A tryptophan lies among the β-strands of the bacterial small ribosomal subunit protein bS6, in a site that mixes methionines and tyrosines with charged side chains. That site is the target of a helical minibinder of 91 residues. All structures and binding outcomes described here are computed predictions, and none comes from an experiment.

Target sequence: MKMRKYEMMVIFRPELSDEELDAQENLLKESVESKGGKWIETVKWGKRKFAYPIMKLTEGYYYIYYFYLPGSEVLNLKNEIKLNDKILRFMIVRKEEKRSVQ

Starting binder: EESREKLREAIEKRMEKIEELRENGTDDGLAAILEFFDFVYEHADGPVEILFERLVNKMFDKVRDSDEPFTFSELAELFIKIVRVLLEILE

Modelled complex:
Amino acid sequence: MKMRKYEMMVIFRPELSDEELDAQENLLKESVESKGGKWIETVKWGKRKFAYPIMKLTEGYYYIYYFYLPGSEVLNLKNEIKLNDKILRFMIVRKEEKRSVQ
Amino acid sequence: EESREKLREAIEKRMEKIEELRENGTDDGLAAILEFFDFVYEHADGPVEILFERLVNKMFDKVRDSDEPFTFSELAELFIKIVRVLLEILE
């Protein structure tokens, strides 16, 4: 099983409570782990105004998540996230292994 | 005017940081891009902010619509192109 390291930014709706935000993180963690991945870290950025309109909302809760996931499961994870109406926007980026200066 | 020149210089410094992250590979790539977004939003005038917003939205659409996830190097390359356009307009 080839696991890749991913960095994922998620912007949640601004009306979510702290408890709802924690539940959302747990749902994502369970999804990653059920697909054979492994959760690494959550970085909370808090409620922030952003430069682009998202469904006429001008703010949201920003999170960055780090996890391992088999590369074959990334599309499945993306499709699950697209159906989550608590998520305004997300972006998944694959981390490459560091290449030393050549 | 003079505040545009200071904004351009600060953007150049931040772009150099993103370029360094792209070439050396760090774990905090999206955080650095988010900090860049926050900087422009806080300090840009209305026309510059609107342009940046439009360019960033196009970048997000490209990343979202791609079947294969971008690496950070690929995302950073796109982002740097956007910033270079912004810098030319600030000139």

Each candidate is made from, and compared with, the template, which is the best design so far. Edits always refer to binder residues.

## Candidate 1: Around helix 2

D27->T + E35->L + F37->W changes helix 2 and the loop before it. D27 forms a salt bridge with target K5 and backbone hydrogen bonds with target Y66 and K95. E35 rests on target W45, and F37 has no stable contact.

Predicted affinity falls sharply, and no reliable binding pose emerges. Threonine cannot keep the salt bridge, but any of the three edits could be responsible.

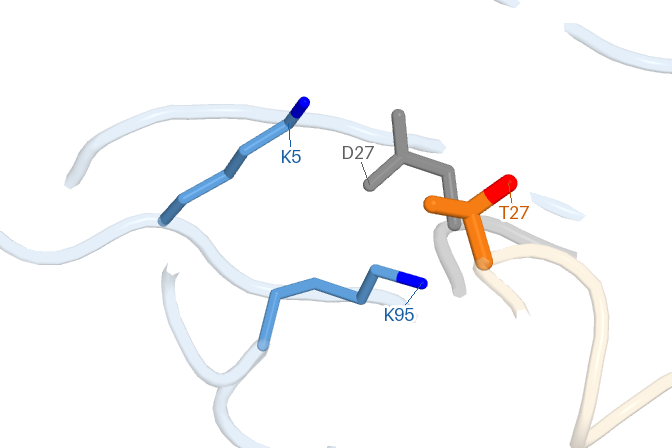
D27->T beside target K5 and K95, with the old side chain in gray, the new one in orange and target residues in blue. Each close-up shows one of several predicted models, with close polar atoms joined by dashes; the discussion ignores those that don't recur across predictions.

## Candidate 2: Helix 2 and a distant loop

In L30->S + S66->A, the leucine being replaced packs against target E7, M8, M9 and V93 and makes a backbone hydrogen bond with E7. Loop residue S66 makes one with target K78.

This is expected to be a much weaker binder, with an uncertain placement on the target. A small polar serine probably suits the largely nonpolar patch poorly, though the second edit clouds the attribution.

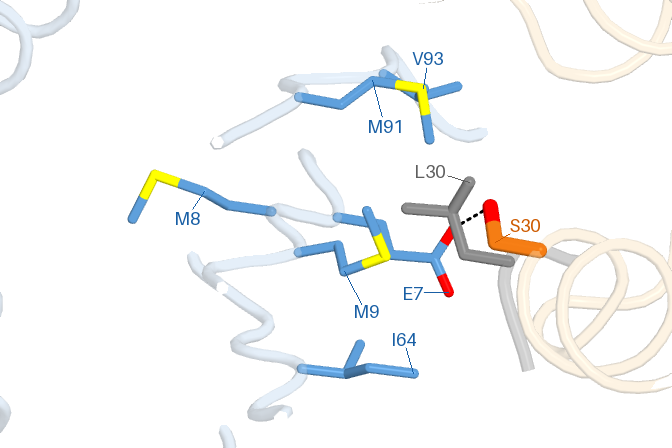
L30->S with target E7, M8, M9, I64, M91 and V93.

## Candidate 3: Two tyrosines

D27->Y + A31->Y replaces the aspartate paired with target K5 and the helix 2 alanine lying against target W45.

Predicted affinity falls, and again the pose is unresolved. The missing charge at 27 and crowding at 31 are both plausible causes.

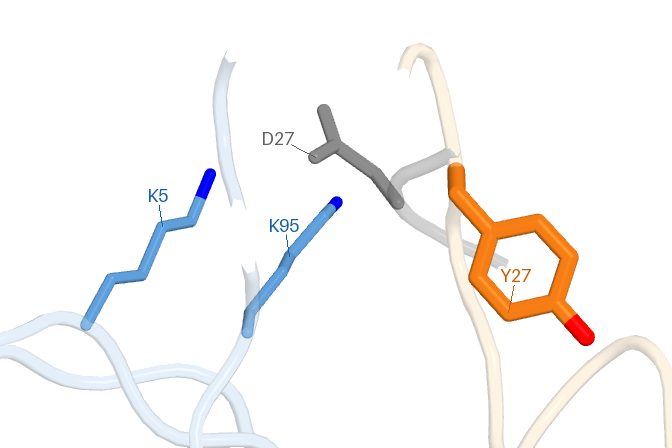
D27->Y near target K5 and K95.

## Candidate 4: Position 30 alone

L30->A shortens the side chain that sits on target E7, M8, M9 and V93.

The result is a large drop in predicted affinity, with no dependable pose. Since alanine is nonpolar and favors helices, the likely problem is the space it leaves unfilled. The same loss of bulk could explain candidate 2.

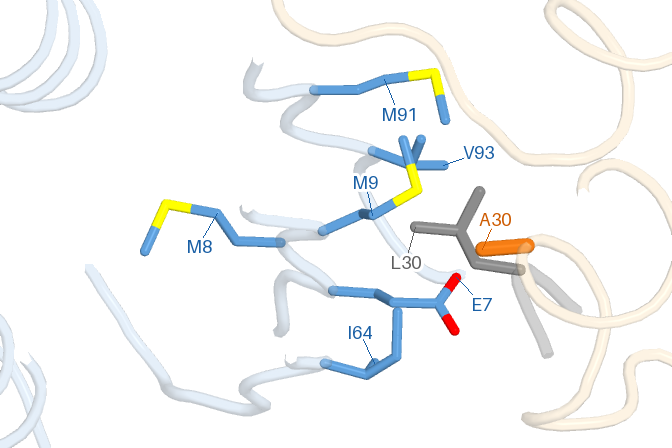
L30->A with target E7, M8, M9, I64, M91 and V93.

## Candidate 5: Arginine to lysine

R54->K keeps a positive charge on helix 3, where the arginine makes no lasting contact with the target.

The candidate is expected to be a stronger binder and becomes the template. The lysine makes no lasting contact either, so the interface offers no explanation.

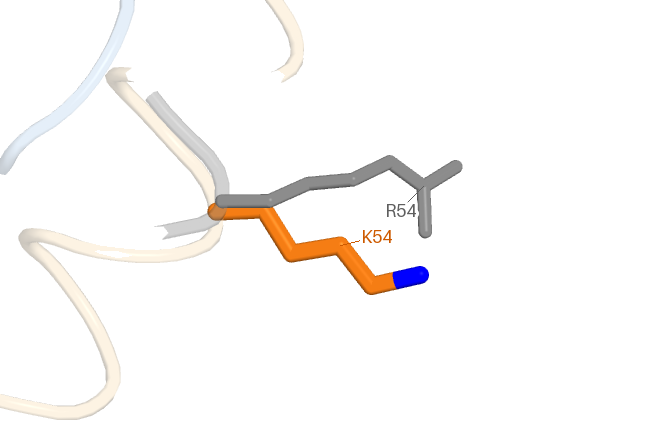
R54->K, with no target residue close enough to show.

## Candidate 6: A shorter acid

E53->D trims a helix 3 glutamate that packs against target A51, Y52 and M55 and hydrogen bonds to the backbone of Y52.

Predicted affinity rises, and the edit is kept. D53 gives up target M55 but bonds to the backbone of both A51 and Y52 while still packing against them. The shorter, less flexible side chain probably holds its carboxylate in a better place for this target loop.

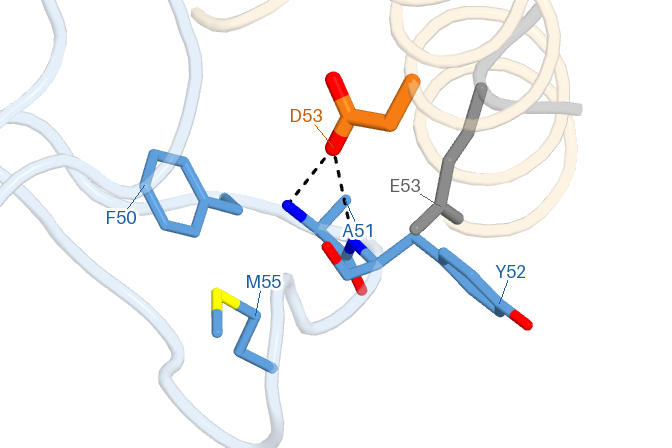
E53->D beside target F50, A51, Y52 and M55.

## Candidate 7: Helix 1

E16->A removes a charge from a helix 1 position with no regular target contact.

Predicted affinity is essentially unchanged, and the template stands. The alanine also stays clear of the target, consistent with a position that contributes little.

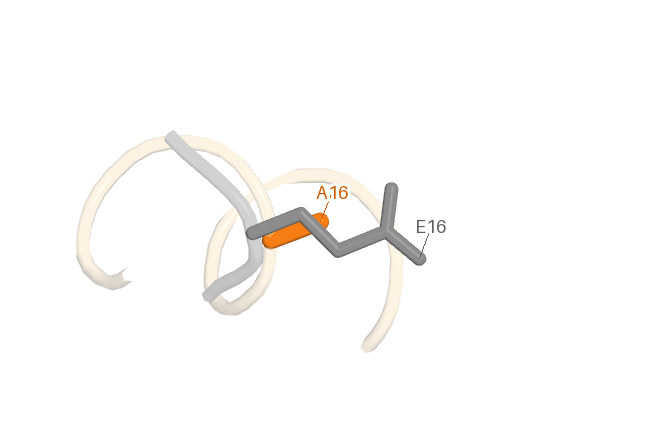
E16->A, with no target residue nearby to draw.

## Candidate 8: Position 37 alone

F37->L replaces a helix 2 ring that, in the current template, only grazes target M9.

The candidate is expected to be a far weaker binder. L37 has no stable target contact, and packing is lost elsewhere: binder L30 from target M9, binder F60 from target F90, and binder R64 from target K82. The effect may be indirect, since the ring's own slight contact hardly accounts for it.

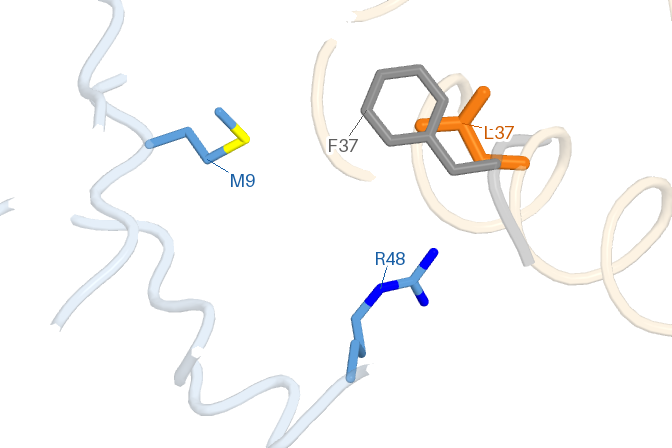
F37->L near target M9 and R48.

## Candidate 9: Two backbone contacts

G29->I + F70->L edits two residues that bind through the main chain. G29, in helix 2, hydrogen bonds to target E7, and loop residue F70 pairs backbone to backbone with target R94.

Predicted affinity falls steeply. L70 keeps its bond and binder V63 gains a backbone bond with target K78, but I29 merely brushes target E7. A branched side chain may prevent the close approach that glycine allows.

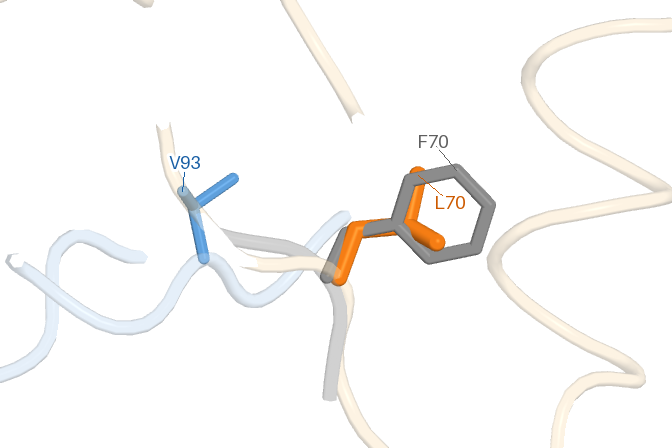
F70->L beside target V93.

## Candidate 10: Position 70 alone

F70->L now comes by itself, at the residue paired with the backbone of target R94.

This too is expected to be a weaker binder. The backbone bond survives, so the contacts leave the loss unexplained. The fall is smaller than in candidate 9, suggesting that G29->I carries a cost of its own there.

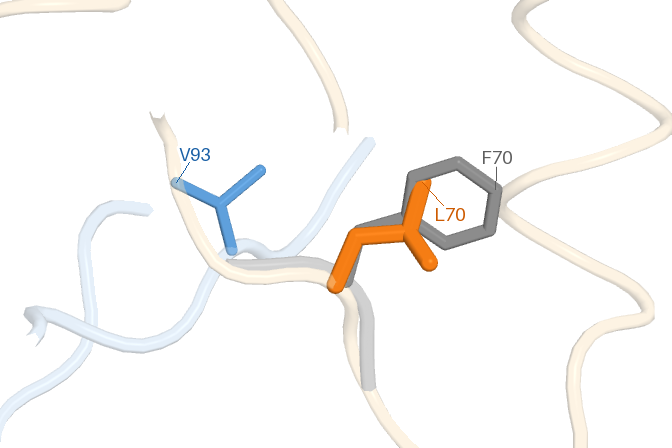
F70->L on its own, next to target V93.

## Candidate 11: Further along helix 2

Y41->T removes a ring that lightly touches target K49, F50 and A51.

Predicted affinity holds about level, and the edit is not adopted. T41 makes no persistent contact, so the ring's glancing contacts seem to be worth little in this template.

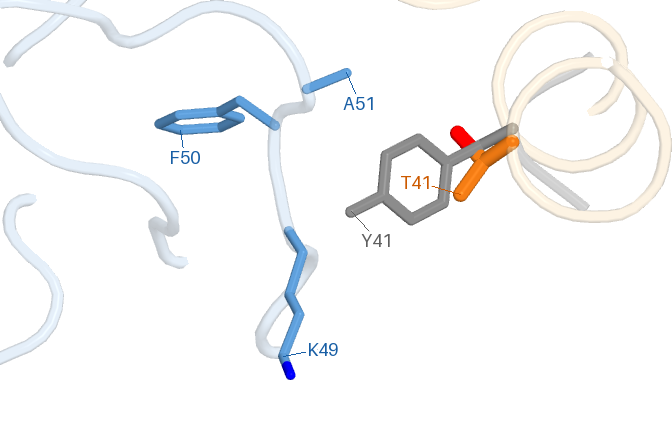
Y41->T near target K49, F50 and A51.

## Candidate 12: Helix 3 and the following loop

The edits are F60->Y + P69->I + F70->L. F60 packs on target M9, I11, R89, F90 and M91, P69 lies on target Y6 and V74, and F70 bonds to the backbone of target R94.

Predicted affinity rises, and all three edits enter the template. Y60 retains the old contacts except target I11, and L70 retains its bond. I69 additionally reaches target L75, K78, I92 and V93 and makes a backbone hydrogen bond with R94, plausibly because isoleucine has the backbone NH that proline lacks. Elsewhere, binder D27 gains a salt bridge with target K5, binder A31 gains a backbone bond with target E7, and binder M59 replaces V63 against target M91.

Because F70->L alone is unfavorable, the gain probably involves the other edits. Position 69 shows the richest change in contacts, but it is not tested alone.

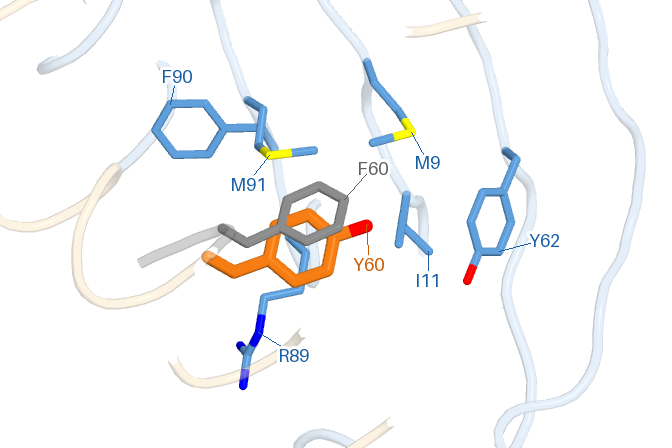
F60->Y among target M9, I11, Y62, R89, F90 and M91.

## Candidate 13: Three helices

I18->A + A31->P + R84->K touches helices 1, 2 and 4. Only A31 has a stable target contact, its backbone hydrogen bond with E7.

A much weaker binder is expected. P31 packs on target W45 and I64 but cannot donate that bond. Binder G29 also loses its bond to target E7, and binder D53 its bond to target A51, despite new bonds from binder N57 and Y60. Proline is the natural suspect, although shrinking I18 could also loosen the binder's fold.

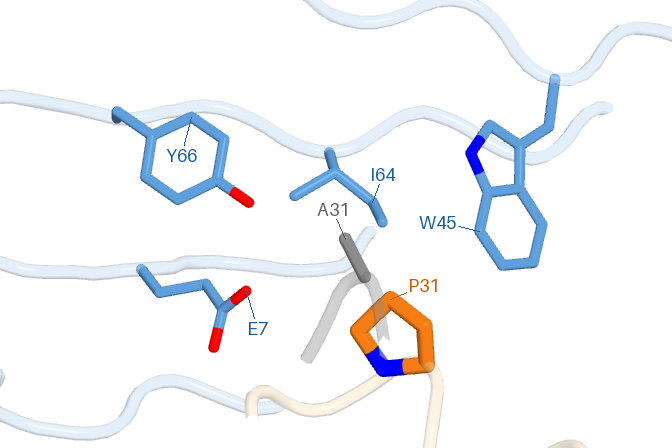
A31->P with target E7, W45, I64 and Y66.

## Candidate 14: Position 34 alone

L34->V shortens a helix 2 residue nestled among target M9, W45, Y62 and I64.

Predicted affinity falls. V34 keeps the other contacts but no longer reaches target I64, and binder M59 leaves target M91. Valine probably fits this hydrophobic patch less fully, and it is also less favorable in a helix.

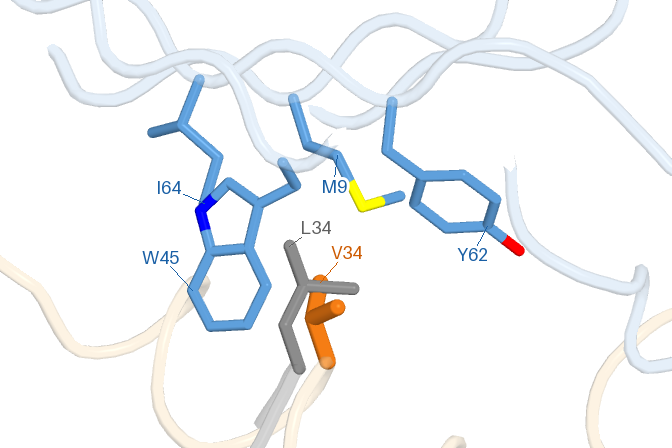
L34->V among target M9, W45, Y62 and I64.

## Candidate 15: A ring and a charge reversal

L34->F + E49->K enlarges the leucine on target M9, W45, Y62 and I64 and reverses the charge of a helix 3 residue that skims target A51.

The pair is expected to make a weaker binder. F34 loses target W45 and I64, K49 only brushes target Y52, and binder D27 loses its salt bridge with target K95. Taken with the valine result, this suggests that leucine's shape matters at 34, though E49->K may contribute.

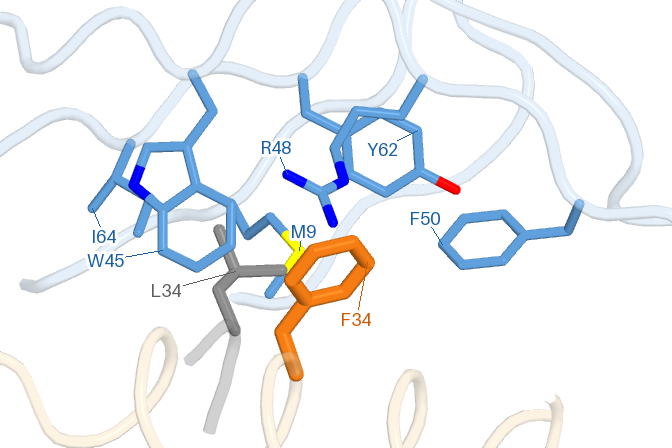
L34->F with target M9, W45, R48, F50, Y62 and I64.

## Candidate 16: Three aromatic side chains

In D27->H + L30->W + E49->F, the outgoing D27 forms salt bridges with target K5 and K95. L30 covers target E7, M8, M9, M91 and V93, and E49 skims target A51.

Predicted affinity falls, and the binder shifts on the target. H27 lies on target W45 without the salt bridges, W30 spreads onto target W45 and I64, and F49 meets target Y52 and I54. Binder G29 and A31 lose their backbone bonds to target E7. The added bulk may displace the start of helix 2, but no single edit can be blamed.

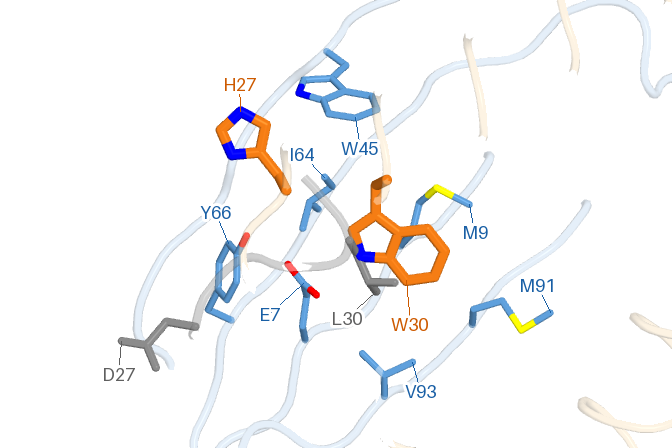
L30->W and D27->H with target E7, M9, W45, I64, Y66, M91 and V93.

## Candidate 17: Two lysines

F37->K + E49->K replaces two marginal contacts, F37 with target M9 and E49 with target A51.

This is expected to be a stronger binder, and it becomes the template. Binder K37 lightly touches target K49 and Y62, while binder K49 packs on target A51. Binder Y41 settles onto target K49 and A51, and binder N57 onto target R89, though binder M59 leaves target M91 and binder I69 leaves target V93.

Closer seating against the target loop around A51 may explain the gain, but neither lysine is tested alone. Position 37 evidently need not be aromatic in this setting, and the contacts do not show why leucine fares so differently.

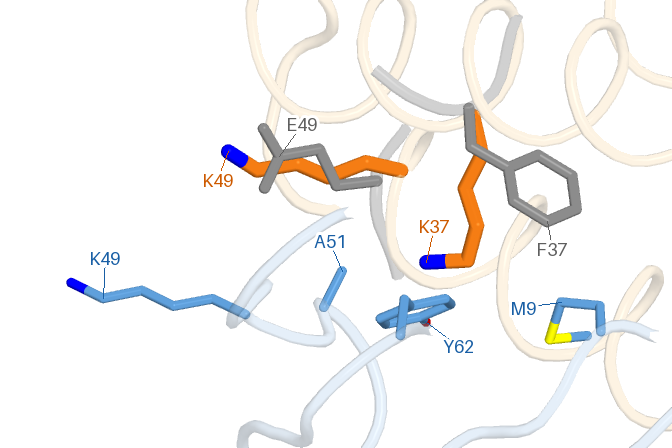
E49->K and F37->K near target M9, K49, A51 and Y62.

## Candidate 18: A loop proline and a hydroxyl

D28->P + Y60->F replaces a loop aspartate that hydrogen bonds to target Y66 while sitting near the like charge of target E7. It also takes the hydroxyl off the ring that packs on target M9, R89 and M91.

Predicted affinity falls, so the template stays. F60 keeps the same packing, whereas P28 has no stable contact. Binder D27 loses its salt bridge with target K5 and comes close to target E7, binder G29 loses its bond to E7, and binder L30 leaves target M8. This points to a disturbed loop, without excluding a role for the hydroxyl.

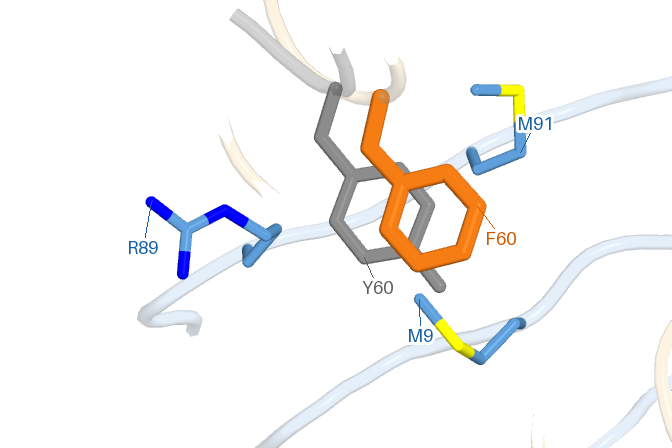
Y60->F against target M9, R89 and M91.

## The resulting design

The best design overall is candidate 17, which carries F37->K + E49->K + E53->D + R54->K + F60->Y + P69->I + F70->L. Its predicted affinity is far above that of the starting binder, and its interface is modelled with confidence.

Final binder: EESREKLREAIEKRMEKIEELRENGTDDGLAAILEFKDFVYEHADGPVKILFDKLVNKMYDKVRDSDEILTFSELAELFIKIVRVLLEILE

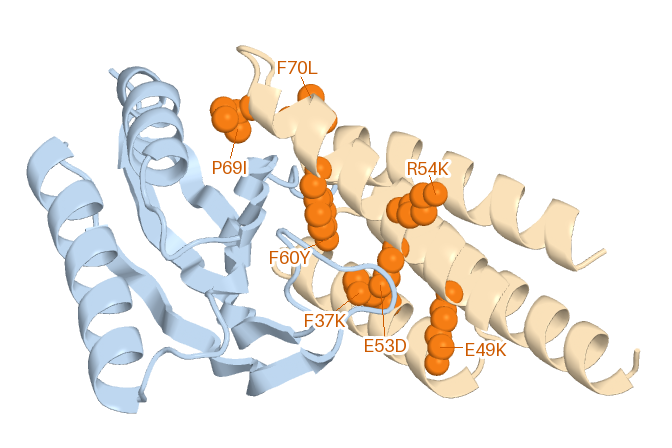
The whole final complex, with the target in pale blue, the binder in pale orange and the side chains that differ from the start as orange spheres.

## What the target wants

The predictions favor leucines at binder positions 30 and 34, covering the target's hydrophobic surface around M9, W45, I64, M91 and V93. Smaller residues are unfavorable at both, and larger aromatics bring no benefit in the combinations tried. Nearby, the favored arrangement keeps binder D27 between target K5 and K95, with G29 and A31 small and their backbone free to bond with target E7. Prolines and bulky replacements in this stretch are best avoided, although that evidence comes from combined edits.

On helix 3, the predictions favor a short acid at 53 for the backbone of target A51 and Y52, and the best design keeps an aromatic ring at 60 over target M9, R89 and M91. Lysine is preferred to arginine at 54 for unclear reasons. In the following loop, hydrophobic I69 lies against target Y6, V74 and L75, and the backbone at 69 and 70 bonds to target R94.

I69 and L70 are supported only together with Y60, and the lysines at 37 and 49 only as a pair. Leucine alone at 37 or 70 lowers predicted affinity, while positions 16 and 41 tolerate the smaller side chains tried.